Student: What chemical problem does this site on geranylgeranyl diphosphate synthase type I, from Micrococcales, pose for a binder?

Tutor: It mixes greasy helix surfaces with patches of positive and negative charge, so a binder has to cover hydrocarbon without stranding charged groups away from water. Every structure and effect here is predicted, and no binding measurements are involved.

Student: These are the sequences.

Target: MPHPLDRVDLRTRVQARLDAELDRWESELAEIGPDVADLIDPVRSLLQGGKRLRAGFAYWGWRAAGQQDHEGAVSLAAAMEFFQAAALIHDDVMDDSETRRGRPAMHRSLADAHSARGWNGDADRFGTAGAILAGNLCLGWCDDLFTDSGLPAPALSAARPTFEKMRGQLMAGQFLDIVTSMRPWHQLEDAERIERSRHVIRYKSAQYSVEHPLLIGAAAGGACAQDLGALSRYGLALGEAFQLRDDVLGVFGDPEVTGKPAGDDLREGKRTVLIARALAGADQSTTSRIETWLGAPDLGADEVRAFQQLLTDTGALEGVEADIAKGADTARAALAQASGVAPEARELLAELIEITTARST

Starting minibinder: RIILLDDFDDEDGRSFSFNGVYLHPDDFPFDDDDDDSTFWDFIDFYYYFKEEHGFSDPSILLDVFLFLRNRAFR

The predicted pose of the binder on its target:
């Protein structure tokens, strides 16, 4: 059976919708002047990458509601990819990221283009300004693909509240996260570090990557309120479990330490639930070791192994594995409560739960 | 758990087999993009292997996936 994202050729059809919107706006904005291509070309390059997971959840939400394949559902799915693009572009500016999808982050790419042309002014400020505008355009193009999807007005009206919630909550949640990060993380109480780490997973990953796309599609497809509530609980639990699994893989992803794949999250200093749980289970000497190692860019294989052993010995790894298992149980119960979900979509959504239970030894 | 893997005699030493299935890391788009995680790459591998070969034990495939990913950096 084909990959869920390749059923009905979904990834190719999503890409075609993204390209068509970019082609249309490249043409419509060309009358302003040739330099407008500098905003559009980097967005086009960004959208050549990505796994289309949000698009997939939106499309399969539509199918879960009992609907058949429809070009309007593909347009809703593609809208999710413009939304993600806006989030990524703006997040990279706020975090001063160097790369995205194996290429320079957009503000960096624009700054480099400024420098290469020998233009006057601050290249970095130009890059930031261009990235802000490009992300704003992506938000507009997201709304275009939603509004002009070709779905009936009642379908769009049903999905609009969740679409607006996704947009508002991601942006406001990101601001709250910035405010919260102004506190020294190591000075927070154990329970607060765990709560903050899980809160970040919830609104920066689970909601807009899984829950909200799924609900937008299902609402557009006419799912009843009870099924939407159940799919909300499913999508949040699944999305949290996915991110927790990814956090484990970022530390334990290769039992034989090779340098780059294993321990990358440790070298980057990621403030994950795994690290928060380790600090909660640590005595003072172990806490000092974590604080020294976390974020050290030159951690060698022996140090990564020792860190991995520390995460096991504090109970952090087993705690996160228990969190994932609980999330899977929650998702199973929620999916069972969504009694109106169509069989093909039900099989897919159930299989995704079982994939989250995979453990490396 | 023990996973039986056979290395192939190829020039770069990165290919292997699992249950008679030939695997080379260049046949898979490993993505270092931090907006899509390693776990999402595993989901792609899981469905590829399930579709092409009918095997779908998630924990075993996770181990094979991680071994394959490690070979991408040789």
């Amino acid at each position: 059976m084909p990959h869920p994202l390749d059923r009905v050729d979904l990834r190719t059809r999503v890409q075609a919708r993204l390209d068509a919107e970019l082609d249309r706006w490249e043409s419509e904005l060309a009358e302003i002047g040739p330099d407008v291509a500098d905003l559009i070309d980097p967005v086009r390059s960004l959208l050549q990458g990505g796994k289309r997971l949000r698009a997939g959840f939106a499309y399969w939400g539509w199918r879960a509601a009992g609907q058949q394949d429809h070009e309007g559902a593909v347009s809703l799915a593609a809208a999710m990819e413009f939304f993600q693009a806006a989030a990524l572009i703006h997040d990279d500016v706020m975090d001063d990221s160097e790369t995205r999808r194996g290429r320079p982050a957009m503000h960096r790419s624009l700054a480099d283009a400024h420098s290469a042309r020998g233009w006057n002014g601050d290249a970095d400020r130009f890059g930031t300004a261009g990235a802000i505008l490009a992300g704003n355009l992506c938000l507009g193009w997201c709304d275009d693909l939603f509004t002009d999807s070709g779905l009936p007005a009642p379908a769009l009206s049903a999905a609009r509240p969740t679409f607006e919630k996704m947009r508002g909550q991601l942006m406001a949640g990101q601001f709250l996260d910035i405010v919260t990060s102004m506190r020294p993380w190591h000075q927070l109480e154990d329970a607060e570090r765990i709560e903050r780490s899980r809160h970040v997973i919830r609104y920066k990953s689970a909601q807009y990557s899984v829950e909200h796309p799924l609900l937008i599609g299902a609402a557009a497809g006419g799912a009843c309120a009870q099924d939407l509530g159940a799919l909300s609980r499913y999508g949040l639990a699944l999305g949290e479990a996915f991110q927790l699994r990814d956090d484990v893989l970022g530390v334990f992803g290769d039992p034989e330490v090779t340098g780059k794949p294993a321990g990358d999250d440790l070298r980057e200093g990621k403030r994950t639930v795994l690290i928060a749980r380790a600090l909660a289970g640590a005595d003072q000497s172990t806490t000092s070791r974590i604080e020294t190692w976390l974020g050290a860019p030159d951690l060698g294989a022996d140090e990564v192994r020792a860190f991995q052993q520390l995460l096991t010995d504090t109970g952090a790894l087993e705690g996160v594995e228990a969190d994932i298992a609980k999330g899977a149980d929650t998702a199973r119960a929620a999916l069972a409560q969504a009694s109106g979900v169509a069989p093909e979509a039900r099989e897919l959504l159930a299989e995704l739960i079982e994939i989250t239970t995979a453990r490396s030894t | 758990r023990i996973i039986l893997l056979d290395d192939f005699d190829d020039e770069d030493g990165r290919s292997f087999s699992f249950n008679g299935v030939y695997l080379h890391p260049d046949d898979f788009p490993f993505d270092d993009d931090d907006d899509d995680s390693t776990f999402w790459d595993f989901i792609d591998f899981y469905y590829y292997f399930k579709e092409e070969h009918g095997f779908s034990d998630p924990s075993i495939l996770l181990d094979v996936f991680l071994f394959l990913r490690n070979r991408a950096f040789r």

Each round edits the reference, the best binder so far. What happens with Y47->F and D63->R?

Tutor: The pair is predicted to bind better and becomes the reference. On the binder's first helix, position 47 gives up a hydrogen bond to the target's E351 but adds L348 and L352 to its packing partners. Losing the hydroxyl plausibly suits those leucines. On the second helix, R63 rests against the target's S360, where aspartate made a hydrogen bond. Neither edit can be credited alone.

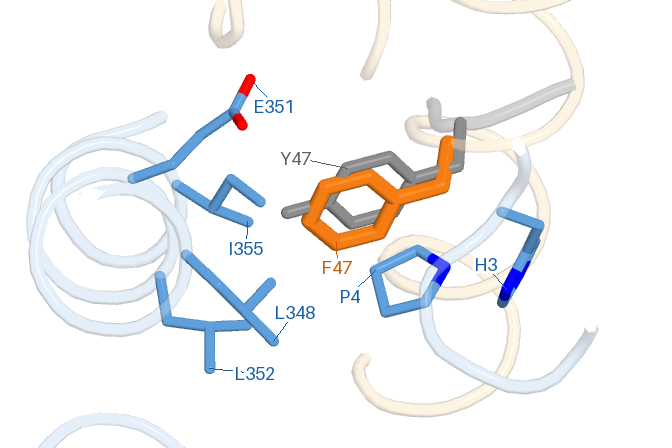
Y47->F beside the target's L348, E351, L352 and I355, with the old side chain gray, the new one orange and target residues blue. Only one of the repeated predictions is pictured each time, with dashes for its possible hydrogen bonds; the text goes by what most predictions agree on, which may be fewer bonds.

Student: What about F47->S with F67->W?

Tutor: Predicted affinity is far lower. Serine reaches only the target's P4, abandoning the patch around L348, L352 and I355. W67, on the second helix, makes no lasting contact, whereas phenylalanine touched the target's D254 and V257. The uncovered hydrophobic patch is a likely cost, though both edits remove contacts.

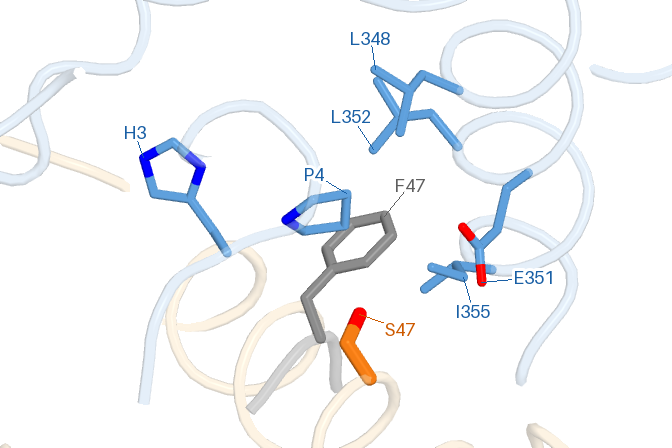
F47->S with the target's P4, L348, L352 and I355.

Student: And K50->D with E51->D?

Tutor: The calculation strongly disfavors them and cannot place the binder reliably. In the reference's first helix, K50 forms a salt bridge with the target's E351, while the binder's E51 touches the target's P2 and hydrogen-bonds to the H3 backbone. Aspartate at 50 would face a like charge, which may explain the loss.

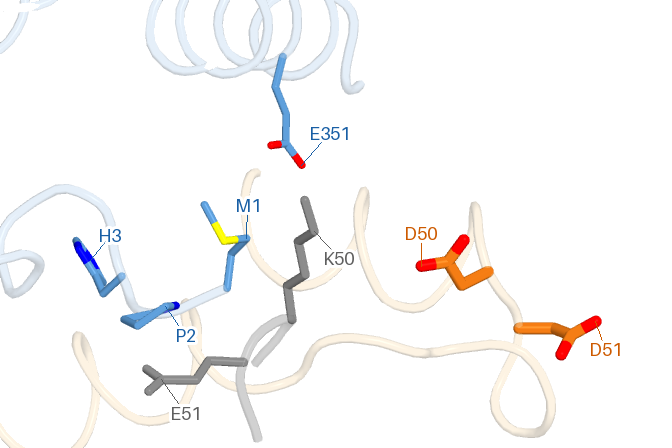
K50->D and E51->D laid onto the reference pose, near the target's P2, H3 and E351.

Student: How do D34->E and E51->A fare?

Tutor: This variant is predicted to bind far worse, with no trustworthy pose. The binder's loop residue D34 had a backbone hydrogen bond with the target's R100, and glutamate keeps its charge. Alanine at 51 cannot make the side-chain hydrogen bond to the target's H3. That is a possible cause, but the edits are not separated.

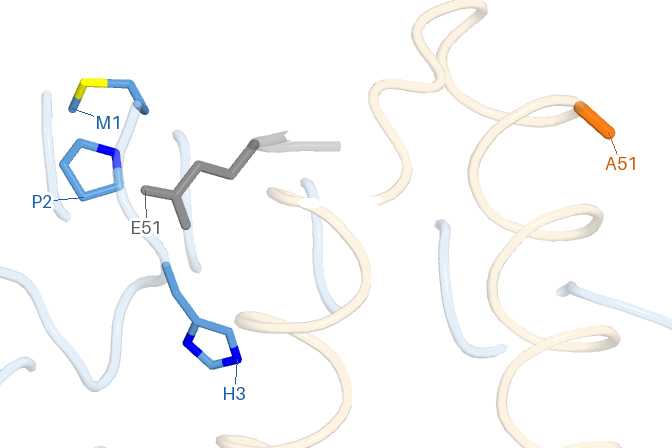
E51->A laid onto the reference pose, beside the target's M1, P2 and H3.

Student: What comes of D34->H, T38->K and L62->H?

Tutor: Predicted affinity drops. H34 loses hold of the target's R100. K38, early in the first helix, keeps its backbone hydrogen bond to the target's D246 and adds packing on L249. H62, on the second helix, hydrogen-bonds to the target's A358 backbone but leaves L249 and R359. Removing an acid near arginine, or making a hydrophobic contact polar, could each hurt.

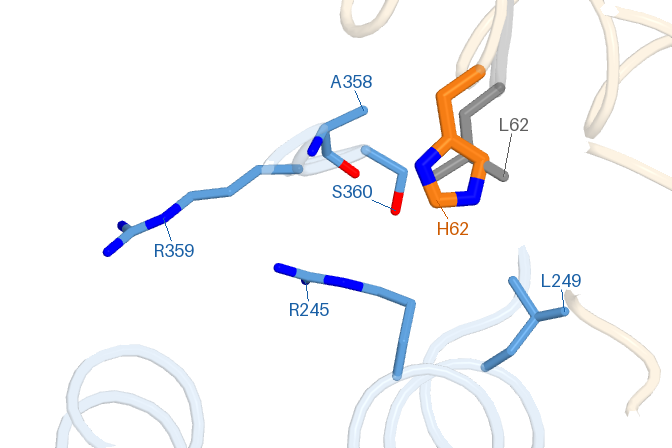
L62->H among the target's L249, A358, R359 and S360.

Student: What about S37->G, F39->L and S59->N?

Tutor: Predicted affinity is about the same, so the reference stays. At the start of the first helix, G37 loses serine's hydrogen bond to the target's D246. L39 still lies against the target's F242, R245 and D246, but no longer L249, I355 or T356. N59, on the second helix, preserves the hydrogen bond to the target's R359 backbone.

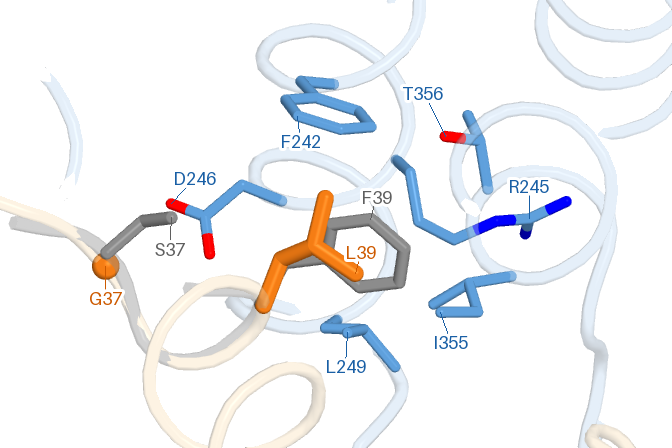
F39->L and S37->G by the target's F242, R245, D246 and I355.

Student: And D32->N, D41->P and S59->T?

Tutor: The calculation disfavors this set. N32, in the loop, only grazes the target, and T59 keeps the bond to the target's R359. The clearest change is at 41, where proline forfeits a salt bridge with the target's K51. Proline also lacks a backbone NH and may strain the first helix, so I suspect that edit most.

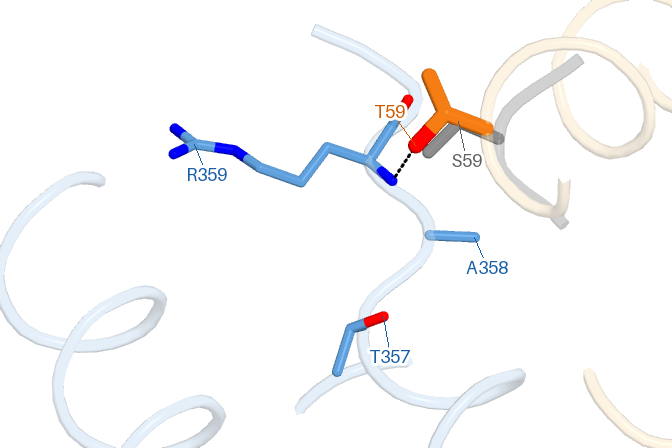
S59->T next to the target's T357, A358 and R359.

Student: What happens with S59->A and R63->S?

Tutor: The design is predicted to bind much worse, and its pose shifts. A59 has no side-chain group to bond with the target's R359 and ends up brushing I132. S63 loses touch with the target's S360. Together they appear to release the second helix from the target's tail.

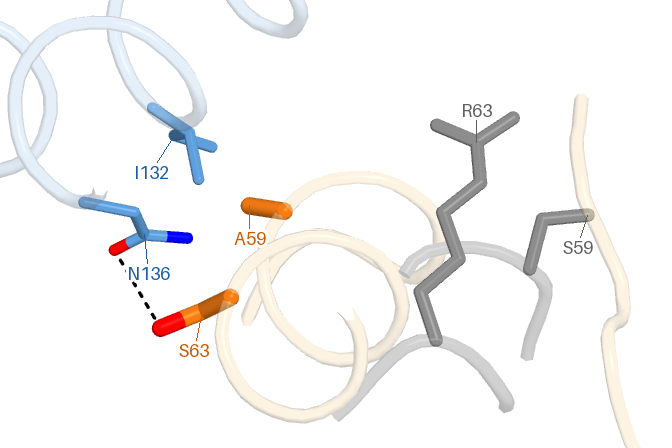
S59->A and R63->S, with the old binder laid onto the new pose, near the target's I132 and N136.

Student: How about just S37->G and F39->L?

Tutor: The calculation shows no real preference. G37 again gives up the hydrogen bond to the target's D246. L39 keeps its backbone bond to that residue and covers the target's F242, R245 and L249. The result matches the version with S59->N, so that edit seems to matter little in this setting.

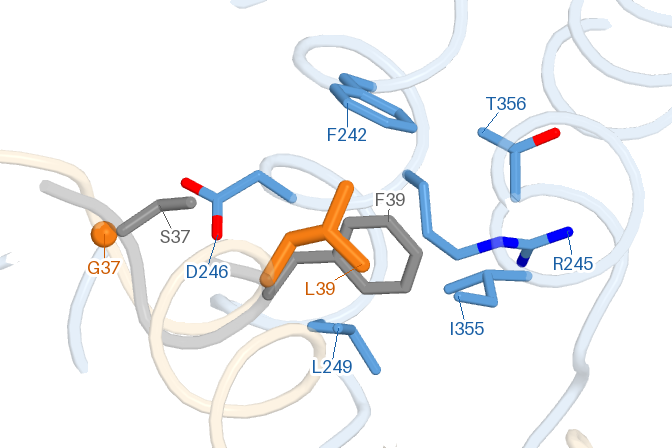
S37->G and F39->L facing the target's F242, R245, D246 and L249.

Student: And F39->L with N70->S?

Tutor: Predicted affinity hardly moves. Leucine again holds the target's F242, R245 and D246, suggesting that a smaller hydrophobic side chain suffices. S70, late in the second helix, trades packing on the target's V257 for a faint touch on T258.

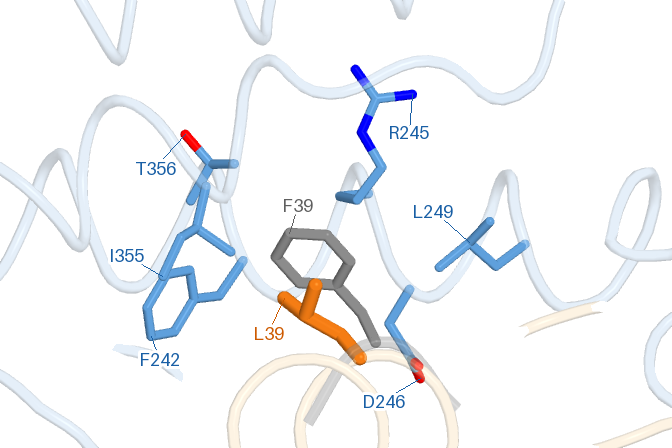
F39->L against the target's F242, R245 and D246.

Student: What do T38->I, W40->G and S59->N do?

Tutor: This set is favored by the calculation and becomes the reference. I38 retains the backbone bond to the target's D246 and adds hydrophobic packing on L249, while N59 keeps the bond to R359. Glycine at 40, in the first helix, surrenders tryptophan's packing on the target's L53, F57, V210 and F242. The binder's loop also rearranges, with D31 and D33 gaining contacts to the target's R101 and R100 as D35 loses some.

Student: Why would that work without the tryptophan?

Tutor: The contacts don't settle it. Its removal may let the binder seat differently, or the other edits may outweigh a loss. K38 also reached the target's L249 in a disfavored variant, so that contact guarantees nothing.

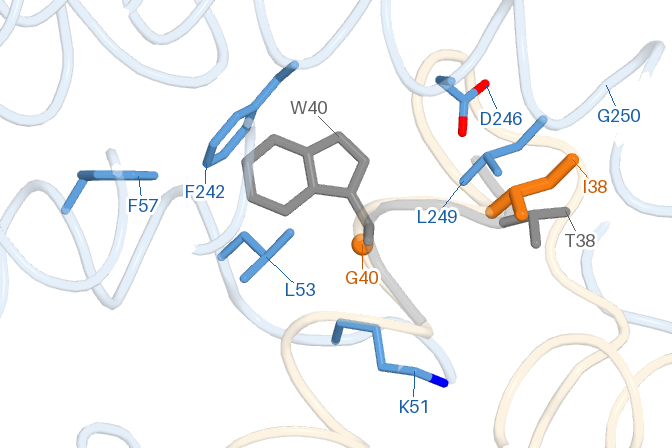
W40->G and T38->I with the target's L53, F57, F242, D246 and L249.

Student: What about G13->P, D32->S and Y48->W?

Tutor: The design is predicted to bind about as well as the reference, which stays. Binder loop positions 13 and 32 have no persistent target contact before or after. Either ring at 48, on the first helix, only skims the target's H3, so extra bulk has little to cover.

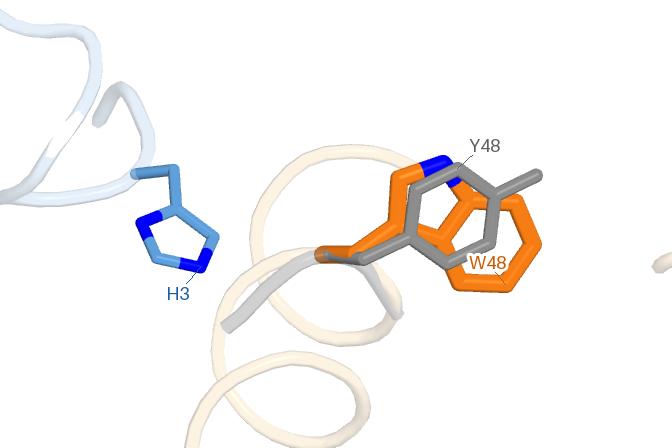
Y48->W near the target's H3.

Student: And R1->S with S37->G?

Tutor: There is no appreciable change in predicted affinity. The binder's first residue is off the interface either way, and S37 now only grazes the target's D246, as does glycine. The binder's D34 loses its salt bridges to the target's R100 and R101 while D33 and D35 gain contacts, so the loop seems to have alternative arrangements.

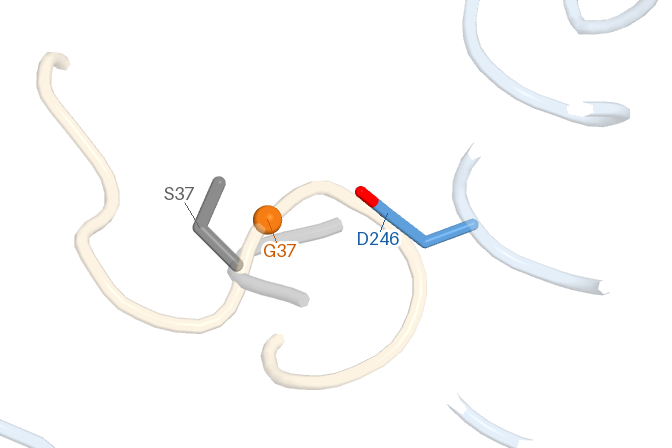
S37->G beside the target's D246.

Student: What happens with D32->W, P58->K and L62->W?

Tutor: Predicted affinity falls sharply, and no dependable pose emerges. In the reference, the binder's D32 has no stable contact and P58, on the second helix, lightly touches the target. L62, however, nestles among the target's L249, A358, R359 and S360. Tryptophan may be too large there, although the other edits could contribute.

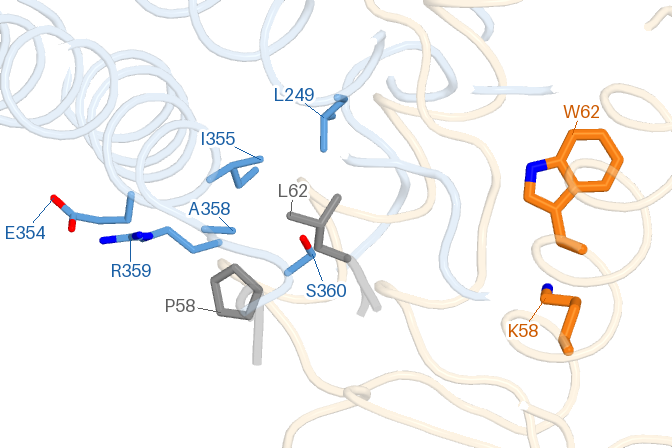
L62->W and P58->K laid onto the reference pose, by the target's L249, I355, A358 and R359.

Student: And S37->D with E51->D?

Tutor: The calculation rates this about level with the reference. D37 brings a like charge near the target's D246. D51 still touches the target's P2 and loses the bond to H3, but also escapes a like charge at D6. These effects may offset each other. Since D51 is tolerated here, K50->D is the likelier cause of the earlier collapse, and losing the H3 bond may not by itself explain the E51->A result.

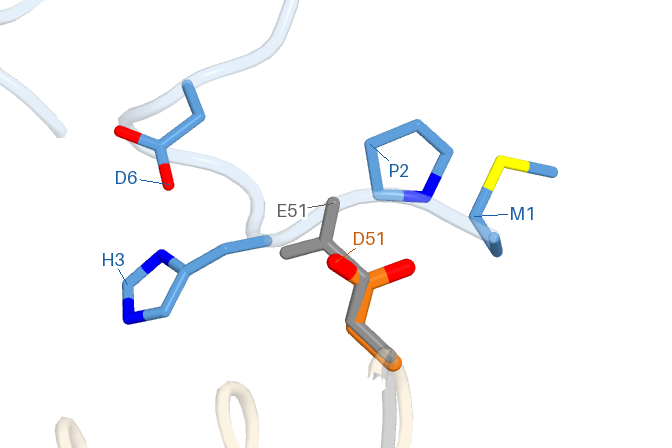
E51->D near the target's P2, H3 and D6.

Student: Which design comes out best overall?

Tutor: The one carrying Y47->F, D63->R, T38->I, W40->G and S59->N. It is predicted to bind better than the start, with a confidently modelled interface.

Final minibinder: RIILLDDFDDEDGRSFSFNGVYLHPDDFPFDDDDDDSIFGDFIDFYFYFKEEHGFSDPNILLRVFLFLRNRAFR

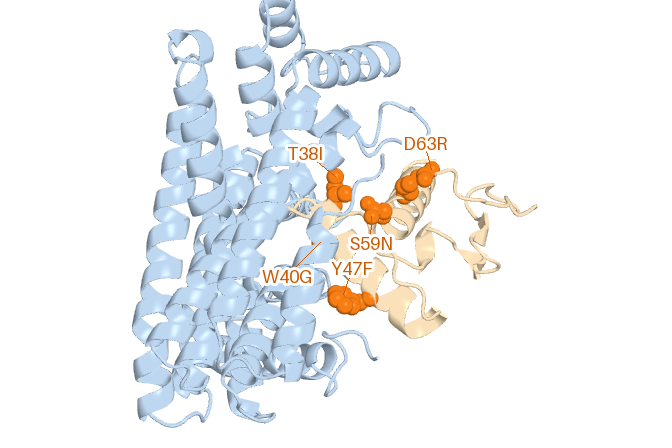
The final complex, with the target pale blue, the binder pale orange and side chains that differ from the start as orange spheres.

Student: So what does this target want from a binder?

Tutor: The edits came in groups, so these are inferences. The predictions favor a hydrophobic core: phenylalanine at binder position 47 against the target's L348, L352 and I355, phenylalanine or leucine at 39 against F242, and isoleucine at 38 and leucine at 62 against L249. Tryptophan at 40 is dispensable in the final combination.

Around that core they favor complementary charges: an acidic binder loop, including D34, by the target's R100 and R101, aspartate at 41 for the target's K51, and lysine at 50 for its E351. A small polar side chain at 59 bonds to the target's R359 backbone, with arginine at 63 beside S360.

They disfavor variants that shrink 47 to serine, put an acid at 50, alanine at 51 or proline at 41, replace D34, place histidine or tryptophan at 62, or strip the contacts of 59 and 63 together.